# Fitting a helical minibinder to a Tox-REase-2 domain

A surface that mixes nonpolar and charged side chains poses a chemical problem: a binder must shield the oily parts from water without burying charges that have no partner. Our target, a Tox-REase-2 domain-containing protein from Streptomyces, presents such a surface across its helices and loops. The binder has 64 residues and two helices.

Target sequence: MYQMRVAGYPERQVPLPAAATGKSGKRLMVDGMRRVDGYAIEAKHVRDPGKCATYRSIDRVNKTLGTPPKLDKNGAVKFDPHRDGMYRGDASELARYRAALADPRNDEIRGFEIITNDKPAAPYWQSMMAMSEVNGNARYVP

Starting binder: SGKEIYEGLLAVYKRKEKRYLEKKASGASKALVKKMKDFLNFQEPFFNYFKAEGELEEAYERRQ

The two are predicted to dock like this:
């Protein structure tokens, strides 16, 4: 399993503030924890990299967001599955990571490392982490 | 809302832009300066997009 190979340690649940989740008692599942530097490890595995369209890449972000928002027939902003599903969903996940880092109960966690087997996605995740102010980095591991 | 997302992204962009200009002015390595500039270029479409979305949302609500 990819996450066991790249994360180095068993999955670990860490607490999240209720304000970040909208529910009390929620926890974040992290794929591993690297104790030497205090980094939680998150594996982002893509099935068959290079065979399907990759929307988590710098080029696709620029293409998708370079087009103005579209309107439906009533003049309301139209849903876009990549902008409003994928990219906004990824930003929401990273906001939870940031909230976990800010929680005093998680003071042993200094940052996150996102590891992906999809080469174009590593720069995407690194940029998204920086935009979401999540301390850490992203890297490609085949 | 798009406006709220835009305001948050702009604040992050302004902090990162300030850091970039400081590192560039202090003579930081070309590789570091380029990396910081590449990040600003990546972030810019996000806040421009949500600014536009917020404006369209406000226009729609005014017509209700």
């Amino acid at each position: 399993m990819y996450q066991m190979r790249v994360a180095g340690y068993p999955e670990r649940q860490v607490p999240l503030p209720a304000a970040a989740t909208g529910k009390s008692g929620k926890r974040l599942m992290v794929d591993g924890m690297r104790r030497v530097d205090g980094y939680a490890i998150e594996a982002k595995h893509v099935r068959d990299p290079g065979k399907c369209a990759t929307y988590r890449s710098i080029d696709r972000v620029n293409k998708t967001l370079g087009t103005p928002p579209k309107l439906d027939k009533n003049g309301a902003v139209k849903f876009d599955p990549h902008r409003d599903g994928m990219y906004r969903g990824d930003a929401s996940e990273l906001a939870r990571y940031r909230a976990a880092l800010a929680d005093p109960r998680n003071d042993e966690i200094r940052g996150f490392e996102i590891i992906t087997n999809d080469k174009p996605a590593a720069p995407y995740w690194q940029s998204m982490m920086a935009m979401s102010e999540v301390n850490g980095n992203a890297r490609y591991v085949p | 809302s798009g406006k709220e997302i835009y305001e948050g992204l702009l604040a992050v962009y302004k902090r990162k832009e300030k850091r970039y200009l400081e590192k560039k002015a202090s003579g930081a390595s070309k590789a570091l300066v380029k990396k910081m500039k590449d990040f600003l270029n990546f972030q810019e479409p996000f806040f421009n997009y949500f600014k536009a979305e917020g404006e369209l949302e406000e226009a729609y609500e005014r017509r209700q």

Every structure and effect described here is computed rather than measured, with outcomes based on how a model rates the predicted interface. Mutations are always in the binder, and each mutant is built on, and compared with, the best design so far.

## Phe46Ile, Tyr49Phe, Ala52Phe and Tyr60Trp

What is modeled first is Phe46Ile with Tyr49Phe, Ala52Phe and Tyr60Trp, and the set appears to impair binding severely. All four lie on binder helix 2. Originally, Phe46 rests against target Val61, Leu65, Met128 and Met131, and Tyr49 hydrogen-bonds to target Arg83. Ala52 meets target Pro69, while Tyr60 covers the target loop from Asn74 to Ala76.

The mutant cannot be placed reliably on the target, and no single mutation can be blamed. The starting design stays.

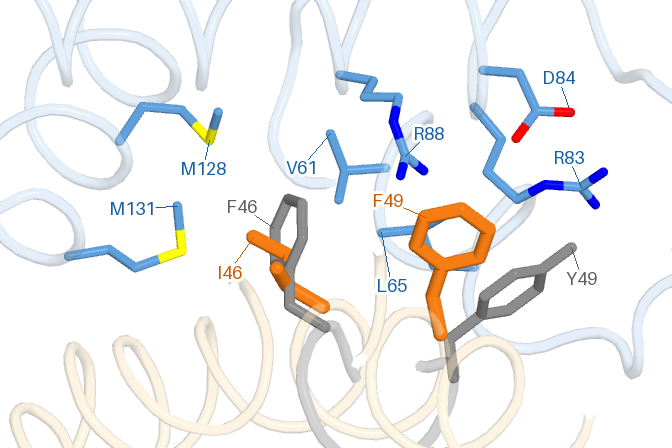
Tyr49Phe and Phe46Ile near target Val61, Leu65, Arg83 and Met131, with old side chains gray, new ones orange and target residues blue. Here and below, any dashes link polar atoms that lie close in one sampled model; the description keeps to bonds found in a majority of the models.

## Gln43Met

Here's what Gln43Met does to this binder: it raises predicted affinity greatly. Both side chains reach from helix 2 to target Met131. They are similar in length, but methionine replaces a polar amide with a nonpolar thioether, which is probably easier to bury against another methionine. Met43 is carried forward.

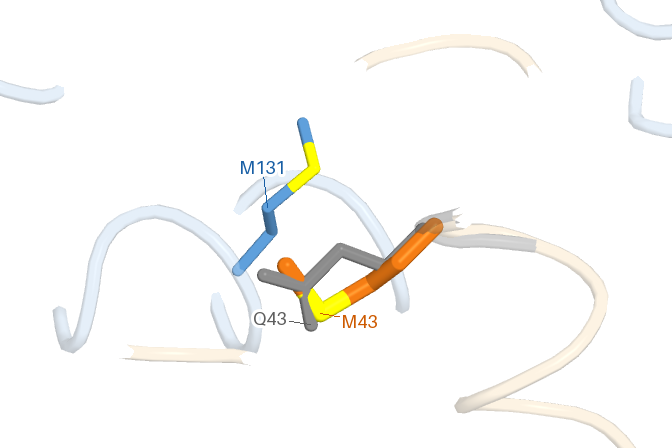
Gln43Met beside target Met131.

## Ala52Gly

Upon the Ala52Gly mutation, the complex is predicted to form far less readily. Alanine's methyl group touches target Pro69, whereas the glycine mutant has no dependable binding geometry. Glycine removes that methyl and makes the backbone more flexible, so it may cost both packing and stability in helix 2. Ala52 stays.

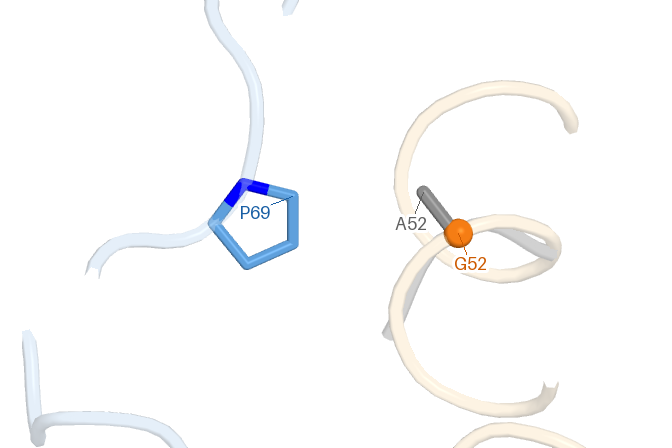
Ala52Gly beside target Pro69, with the mutant laid onto the earlier design's pose.

## Phe50Ile

Phe50Ile is flagged for a possible large loss of predicted affinity. The phenylalanine on helix 2 lies against target Arg88, while isoleucine finds no lasting partner. A flat ring may suit the arginine side chain better than a shorter, branched group does. The mutation is set aside.

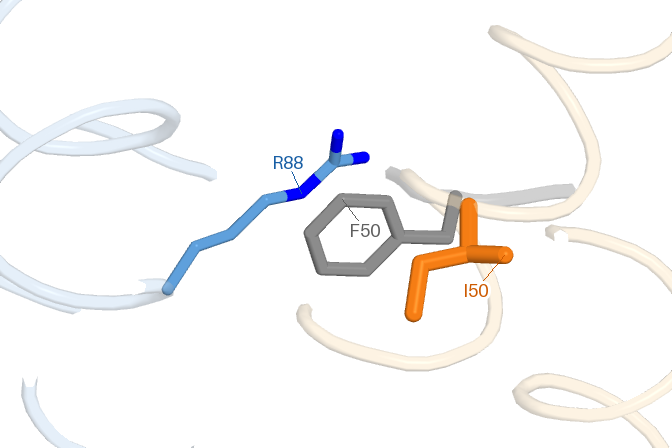
Phe50Ile beside target Arg88.

## Glu53Phe

If Glu53Phe goes ahead, the best design so far is expected to be roughly matched as a binder. This helix 2 glutamate touches target Val77 and forms a salt bridge with target Arg88, but also sits near the like charge of target Asp84. Phenylalanine gives up both the attraction and the repulsion and lies against target Pro69 and Val77. The gains and losses plausibly cancel, and Glu53 stays.

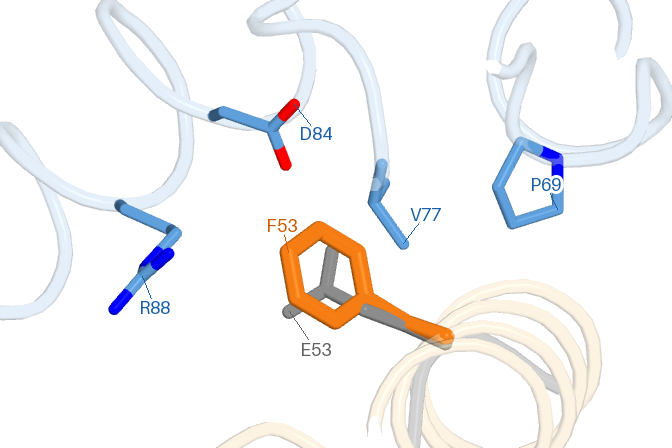
Glu53Phe among target Pro69, Val77, Asp84 and Arg88.

## Met43Val, Pro45Trp, Tyr49Ala and Tyr60Gln

The model here combines Met43Val, Pro45Trp, Tyr49Ala and Tyr60Gln, and binding appears much weaker. Beforehand, Met43 meets target Met131, Pro45 and Tyr49 share target Leu65, and Tyr60 lies on the loop around target Gly75. Losing the tyrosine rings while adding bulk at position 45 could spoil the fit of helix 2, but there is no trustworthy mutant complex to inspect. None of these mutations is kept.

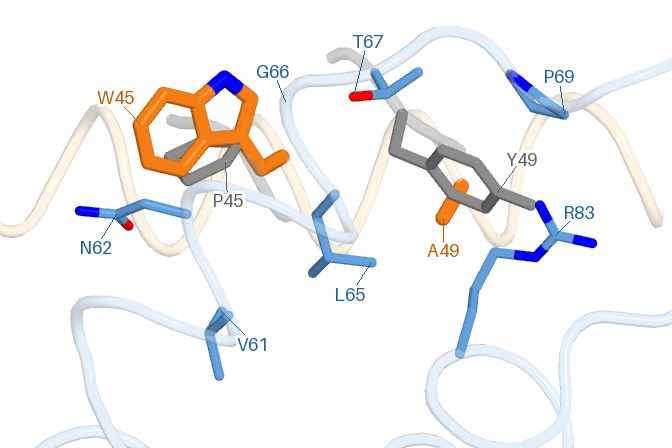
Tyr49Ala and Pro45Trp near target Val61, Leu65, Pro69 and Arg83.

## Tyr49Val

On its own, Tyr49Val sharply lowers predicted affinity. Tyrosine spans target Leu65, Pro69 and Arg83, whereas valine reaches only the arginine. Farther along helix 2, Glu53, Leu56 and Tyr60 lose touch with target Val77, Pro69 and Ala76, respectively. This suggests that the long aromatic side chain helps seat that whole end of the helix. Tyr49 stays.

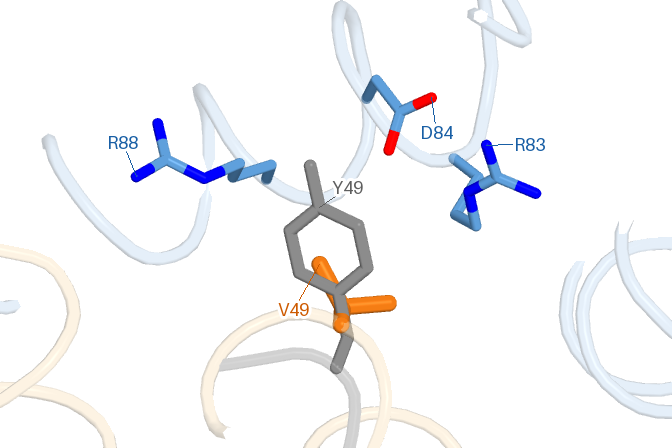
Tyr49Val near target Arg83, Asp84 and Arg88, with the old binder laid onto the new pose.

## Phe39Ile

With Phe39Ile, the complex is predicted to form more readily. This helix 2 position keeps its contacts with target Ser127 and Ala130 but releases target Met131. Meanwhile, Lys16 on binder helix 1 gains a hydrogen bond to the backbone of target Ala130. The smaller side chain may let its neighbors settle closer, so losing a contact need not be costly. Ile39 is carried forward with Met43.

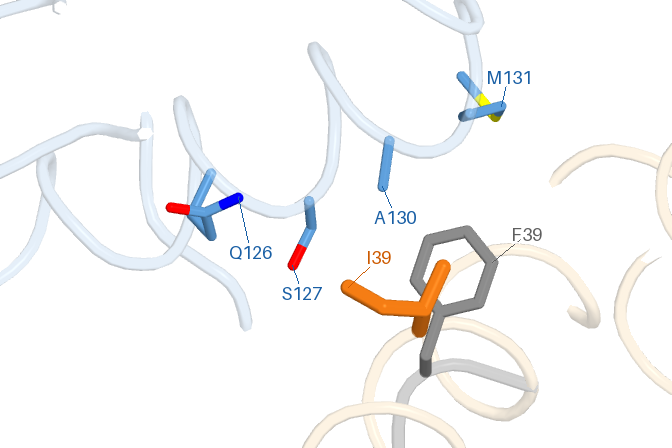
Phe39Ile beside target Gln126, Ser127, Ala130 and Met131.

## Arg15Lys, Phe46Leu, Glu53Leu and Leu56Tyr

The flag on Arg15Lys, Phe46Leu, Glu53Leu and Leu56Tyr together is a possible steep fall in computed affinity. Lys15 preserves the salt bridge from helix 1 to target Glu133. Leu53 touches target Pro69 and Val77, as the glutamate does in the best design so far. Position 56 trades target Lys70 and Leu71 for target Pro68 and Val77.

Leu46 loses target Val61 and Met128, and binder Tyr49 loses its hydrogen bond to target Arg83. Poorer filling at position 46 is a plausible cause, though this mutant does not isolate it. The set is dropped.

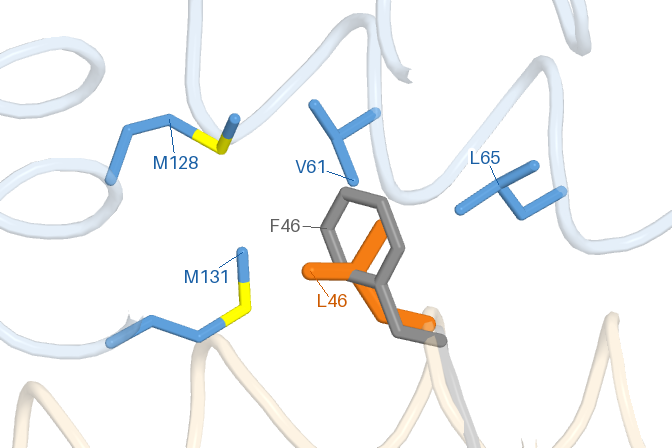
Phe46Leu among target Val61, Leu65, Met128 and Met131.

## Phe42Ile

If Phe42Ile is made, the best design so far remains much the better binder by prediction. Phe42, on helix 2, bridges target Ile58 and Val61 on one side and target Ser127, Met128 and Met131 on the other. Isoleucine loses both methionines. Being nonpolar is apparently not enough here without the ring's reach and breadth. Phe42 stays.

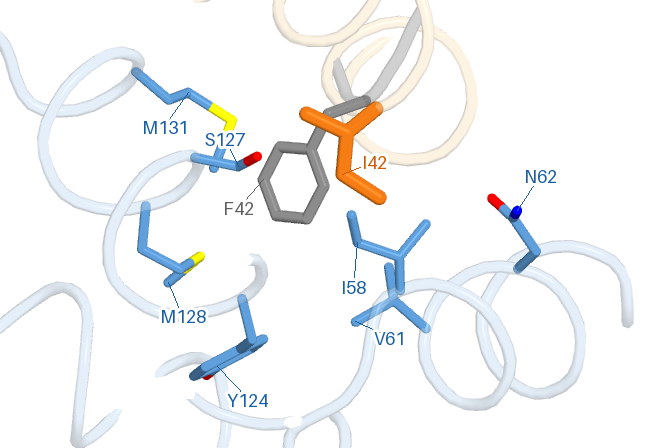
Phe42Ile among target Ile58, Val61, Ser127, Met128 and Met131.

## Phe50Tyr, Ala52Leu, Glu53Leu and Arg62Lys

What is modeled in this case is Phe50Tyr, Ala52Leu, Glu53Leu and Arg62Lys, and together they appear to enhance binding. Phe50 has no persistent target contact in the parent design, while Tyr50 grazes target Arg83 and Arg88. Leu52 offers target Pro69 a larger nonpolar group. Leu53 keeps target Val77 but leaves the proline, and neither residue at position 62 engages the target steadily.

Elsewhere on helix 2, Tyr49 gains a hydrogen bond to target Asp84, and Leu56 moves from target Pro69 and Leu71 to target Val77. A more hydrophobic face against the target's loop may help, but the credit belongs to the group. All four mutations are carried forward.

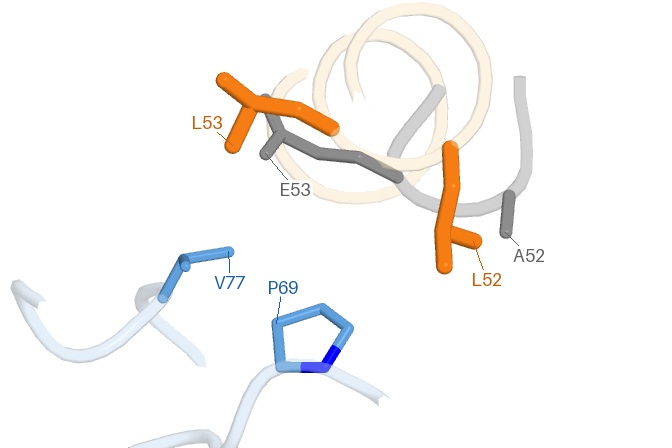
Glu53Leu and Ala52Leu beside target Pro69 and Val77.

## Lys16Ala, Leu53Gly, Tyr60Ala and Arg63Lys

Here's what Lys16Ala, Leu53Gly, Tyr60Ala and Arg63Lys do together: they lower predicted affinity greatly. Ala16 cannot make lysine's hydrogen bond to target Ala130, and Gly53 only skims target Pro69 and Val77. Ala60 leaves target Asn74, Gly75 and Ala76 for a faint touch on target Leu71, while Lys63 loses arginine's marginal contact with that loop.

Binder Tyr49 also shifts, from target Arg83 and Asp84 to target Phe79 and the backbone of target Asp80. Trimming several side chains at once probably loosens the fit throughout. None is kept.

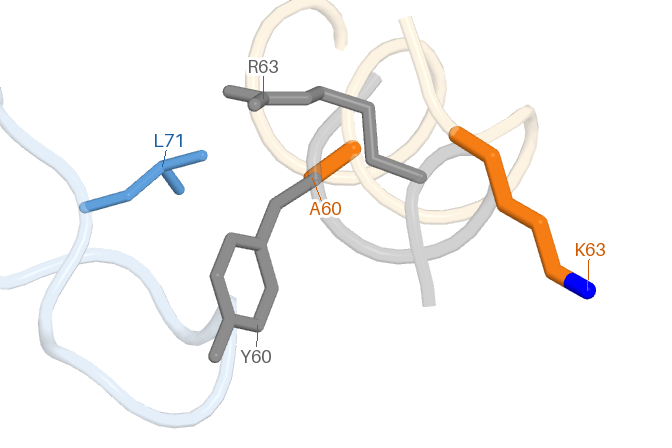
Tyr60Ala and Arg63Lys with target Leu71, the old binder laid onto the new pose.

## Ile5Ala, Leu9Lys, Met43Leu and Phe46Asn

Upon introducing Ile5Ala, Leu9Lys, Met43Leu and Phe46Asn, we get a complex predicted to form far less readily. In the parent, Ile5 merely brushes target Arg88, but Leu9 from helix 1 joins Met43 and Phe46 around target Met131. A charge and an amide would probably be costly to bury in this nonpolar cluster. The mutant's placement is too uncertain to confirm that, and the set is dropped.

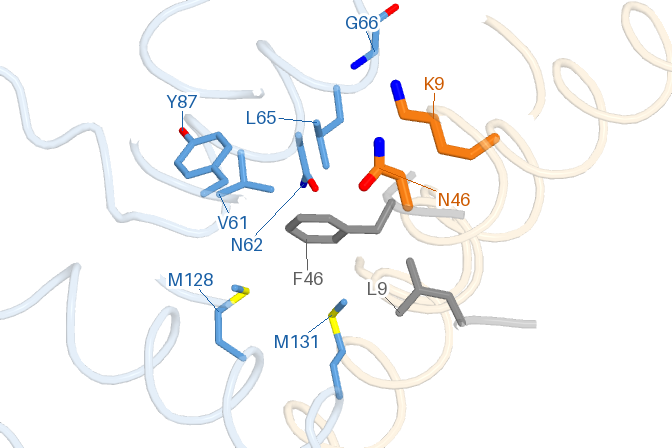
Phe46Asn and Leu9Lys near target Val61, Leu65, Tyr87, Met128 and Met131.

## Phe42His

Phe42His is flagged for a possible loss of predicted affinity. Histidine keeps target Ile58 and Ser127 but loses target Val61, Met128 and Met131. Binder Lys16 still touches target Ala130, though without its hydrogen bond. The penalty is milder than that of isoleucine in an earlier design, which may mean that a flat ring helps even when it is smaller and more polar. Phe42 stays.

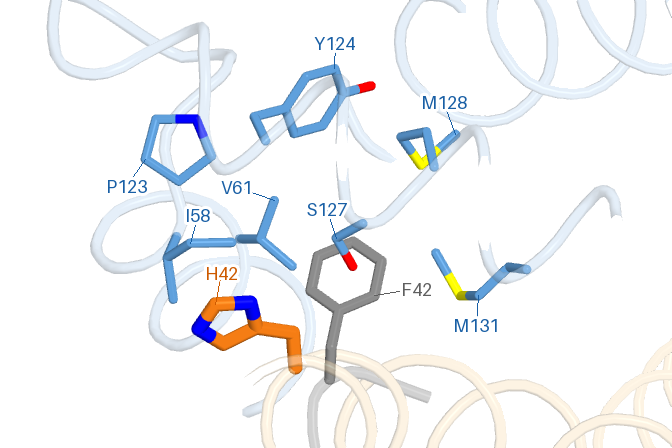
Phe42His among target Ile58, Val61, Ser127, Met128 and Met131.

## Phe46Leu

If Phe46Leu goes ahead alone, the best design so far is expected to be the better binder by a wide margin. Leucine retains target Leu65 and Met131 but no longer reaches target Val61, Tyr87 or Met128. Binder Tyr49 again loses its hydrogen bond to target Arg83.

This mutant isolates a change seen earlier in a group, and suggests that it could have been enough to cause that loss too. Leucine seems too small for this broad patch, and Phe46 stays.

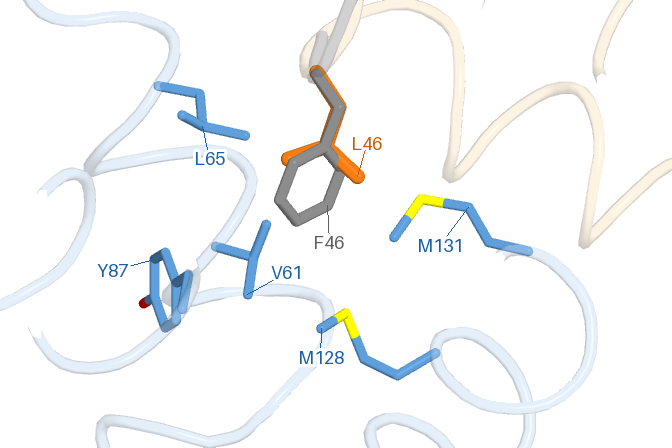
Phe46Leu among target Val61, Leu65, Tyr87, Met128 and Met131.

## Val12Ala, Phe46Ile, Tyr50Phe and Tyr60Ile

Modeled together, Val12Ala, Phe46Ile, Tyr50Phe and Tyr60Ile appear to impair binding greatly. Ala12 on helix 1 loses target Glu133, Ile46 loses target Met128, and Ile60 moves from the loop around target Gly75 to target Leu71. The hydrogen bond from binder Tyr49 to target Arg83 also disappears.

New contacts do not make up the difference, although Phe50 settles on target Asp84 and Tyr87 and binder Lys16 forms a salt bridge with target Glu133. The result fits a need for a ring at position 46 without isolating it. The set is not kept.

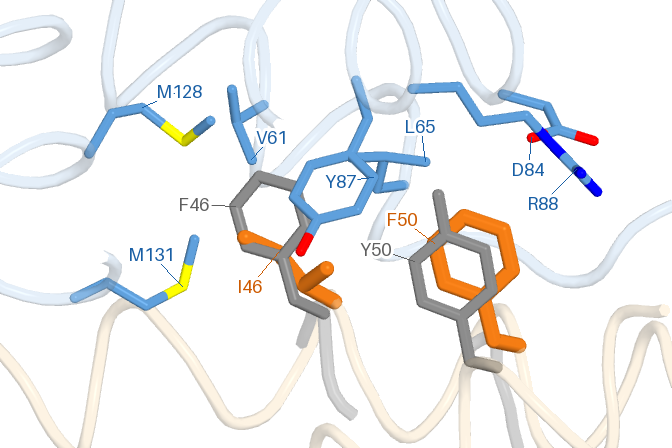
Phe46Ile and Tyr50Phe near target Val61, Leu65, Asp84, Tyr87, Met128 and Met131.

## Ile5Gly, Phe42Tyr, Leu53Asp and Arg63Leu

Here's the effect of Ile5Gly, Phe42Tyr, Leu53Asp and Arg63Leu: predicted affinity falls steeply. No reliable complex emerges, so we can reason only from the parent, where Ile5 and Arg63 make just glancing contacts. Tyr42 adds a hydroxyl to a ring that sits among target Ile58, Val61 and Met128. Asp53 puts a charge where leucine meets target Val77, and Gly5 may weaken helix 1. Any of these could contribute, and none is kept.

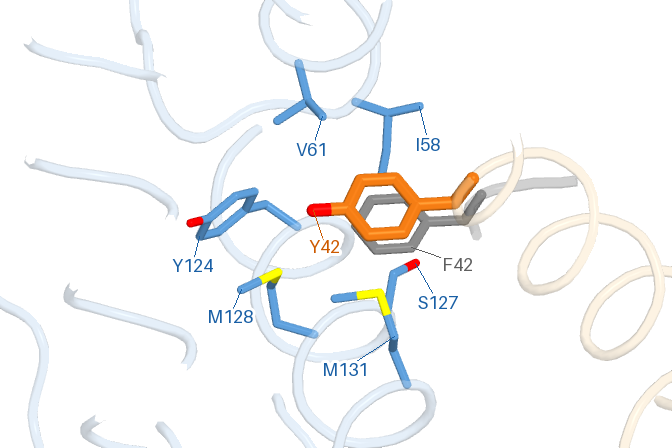
Phe42Tyr among target Ile58, Val61, Tyr124, Ser127, Met128 and Met131.

## What this target wants from a binder

The best design overall carries Phe39Ile, Gln43Met, Phe50Tyr, Ala52Leu, Glu53Leu and Arg62Lys. It is predicted to bind far better than the starting design, and its interface is modeled with confidence.

Final binder: SGKEIYEGLLAVYKRKEKRYLEKKASGASKALVKKMKDILNFMEPFFNYYKLLGELEEAYEKRQ

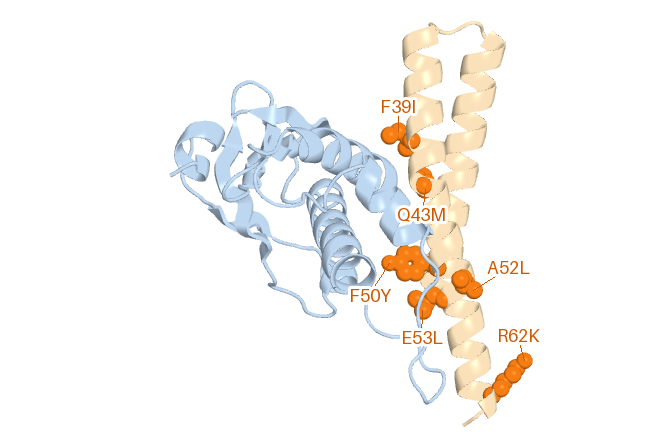
The whole final complex, with the target pale blue, the binder pale orange and side chains that differ from the start as orange spheres.

The predictions favor an interface carried by binder helix 2. Phe42 and Phe46 cover the nonpolar patch around target Val61, Met128 and Met131, with methionine preferred to glutamine at position 43 and isoleucine to phenylalanine at 39. Binder Tyr49 serves both kinds of surface, lying against target Leu65 and Pro69 while hydrogen-bonding to target Arg83 and Asp84.

Farther along, the predictions favor an aromatic ring at binder position 50 and, as part of a group, leucines at 52 and 53 facing target Pro69 and Val77. Binder Leu56 and Tyr60 extend the cover over the target's loop, and helix 1 adds Leu9, Val12, Arg15 and Lys16, though none of these is tested alone.

The changes to avoid, by these predictions, are smaller side chains at binder positions 42, 46 and 49, isoleucine at 50 and glycine at 52. Polar or charged groups in the nonpolar cluster around target Met131 also look unfavorable.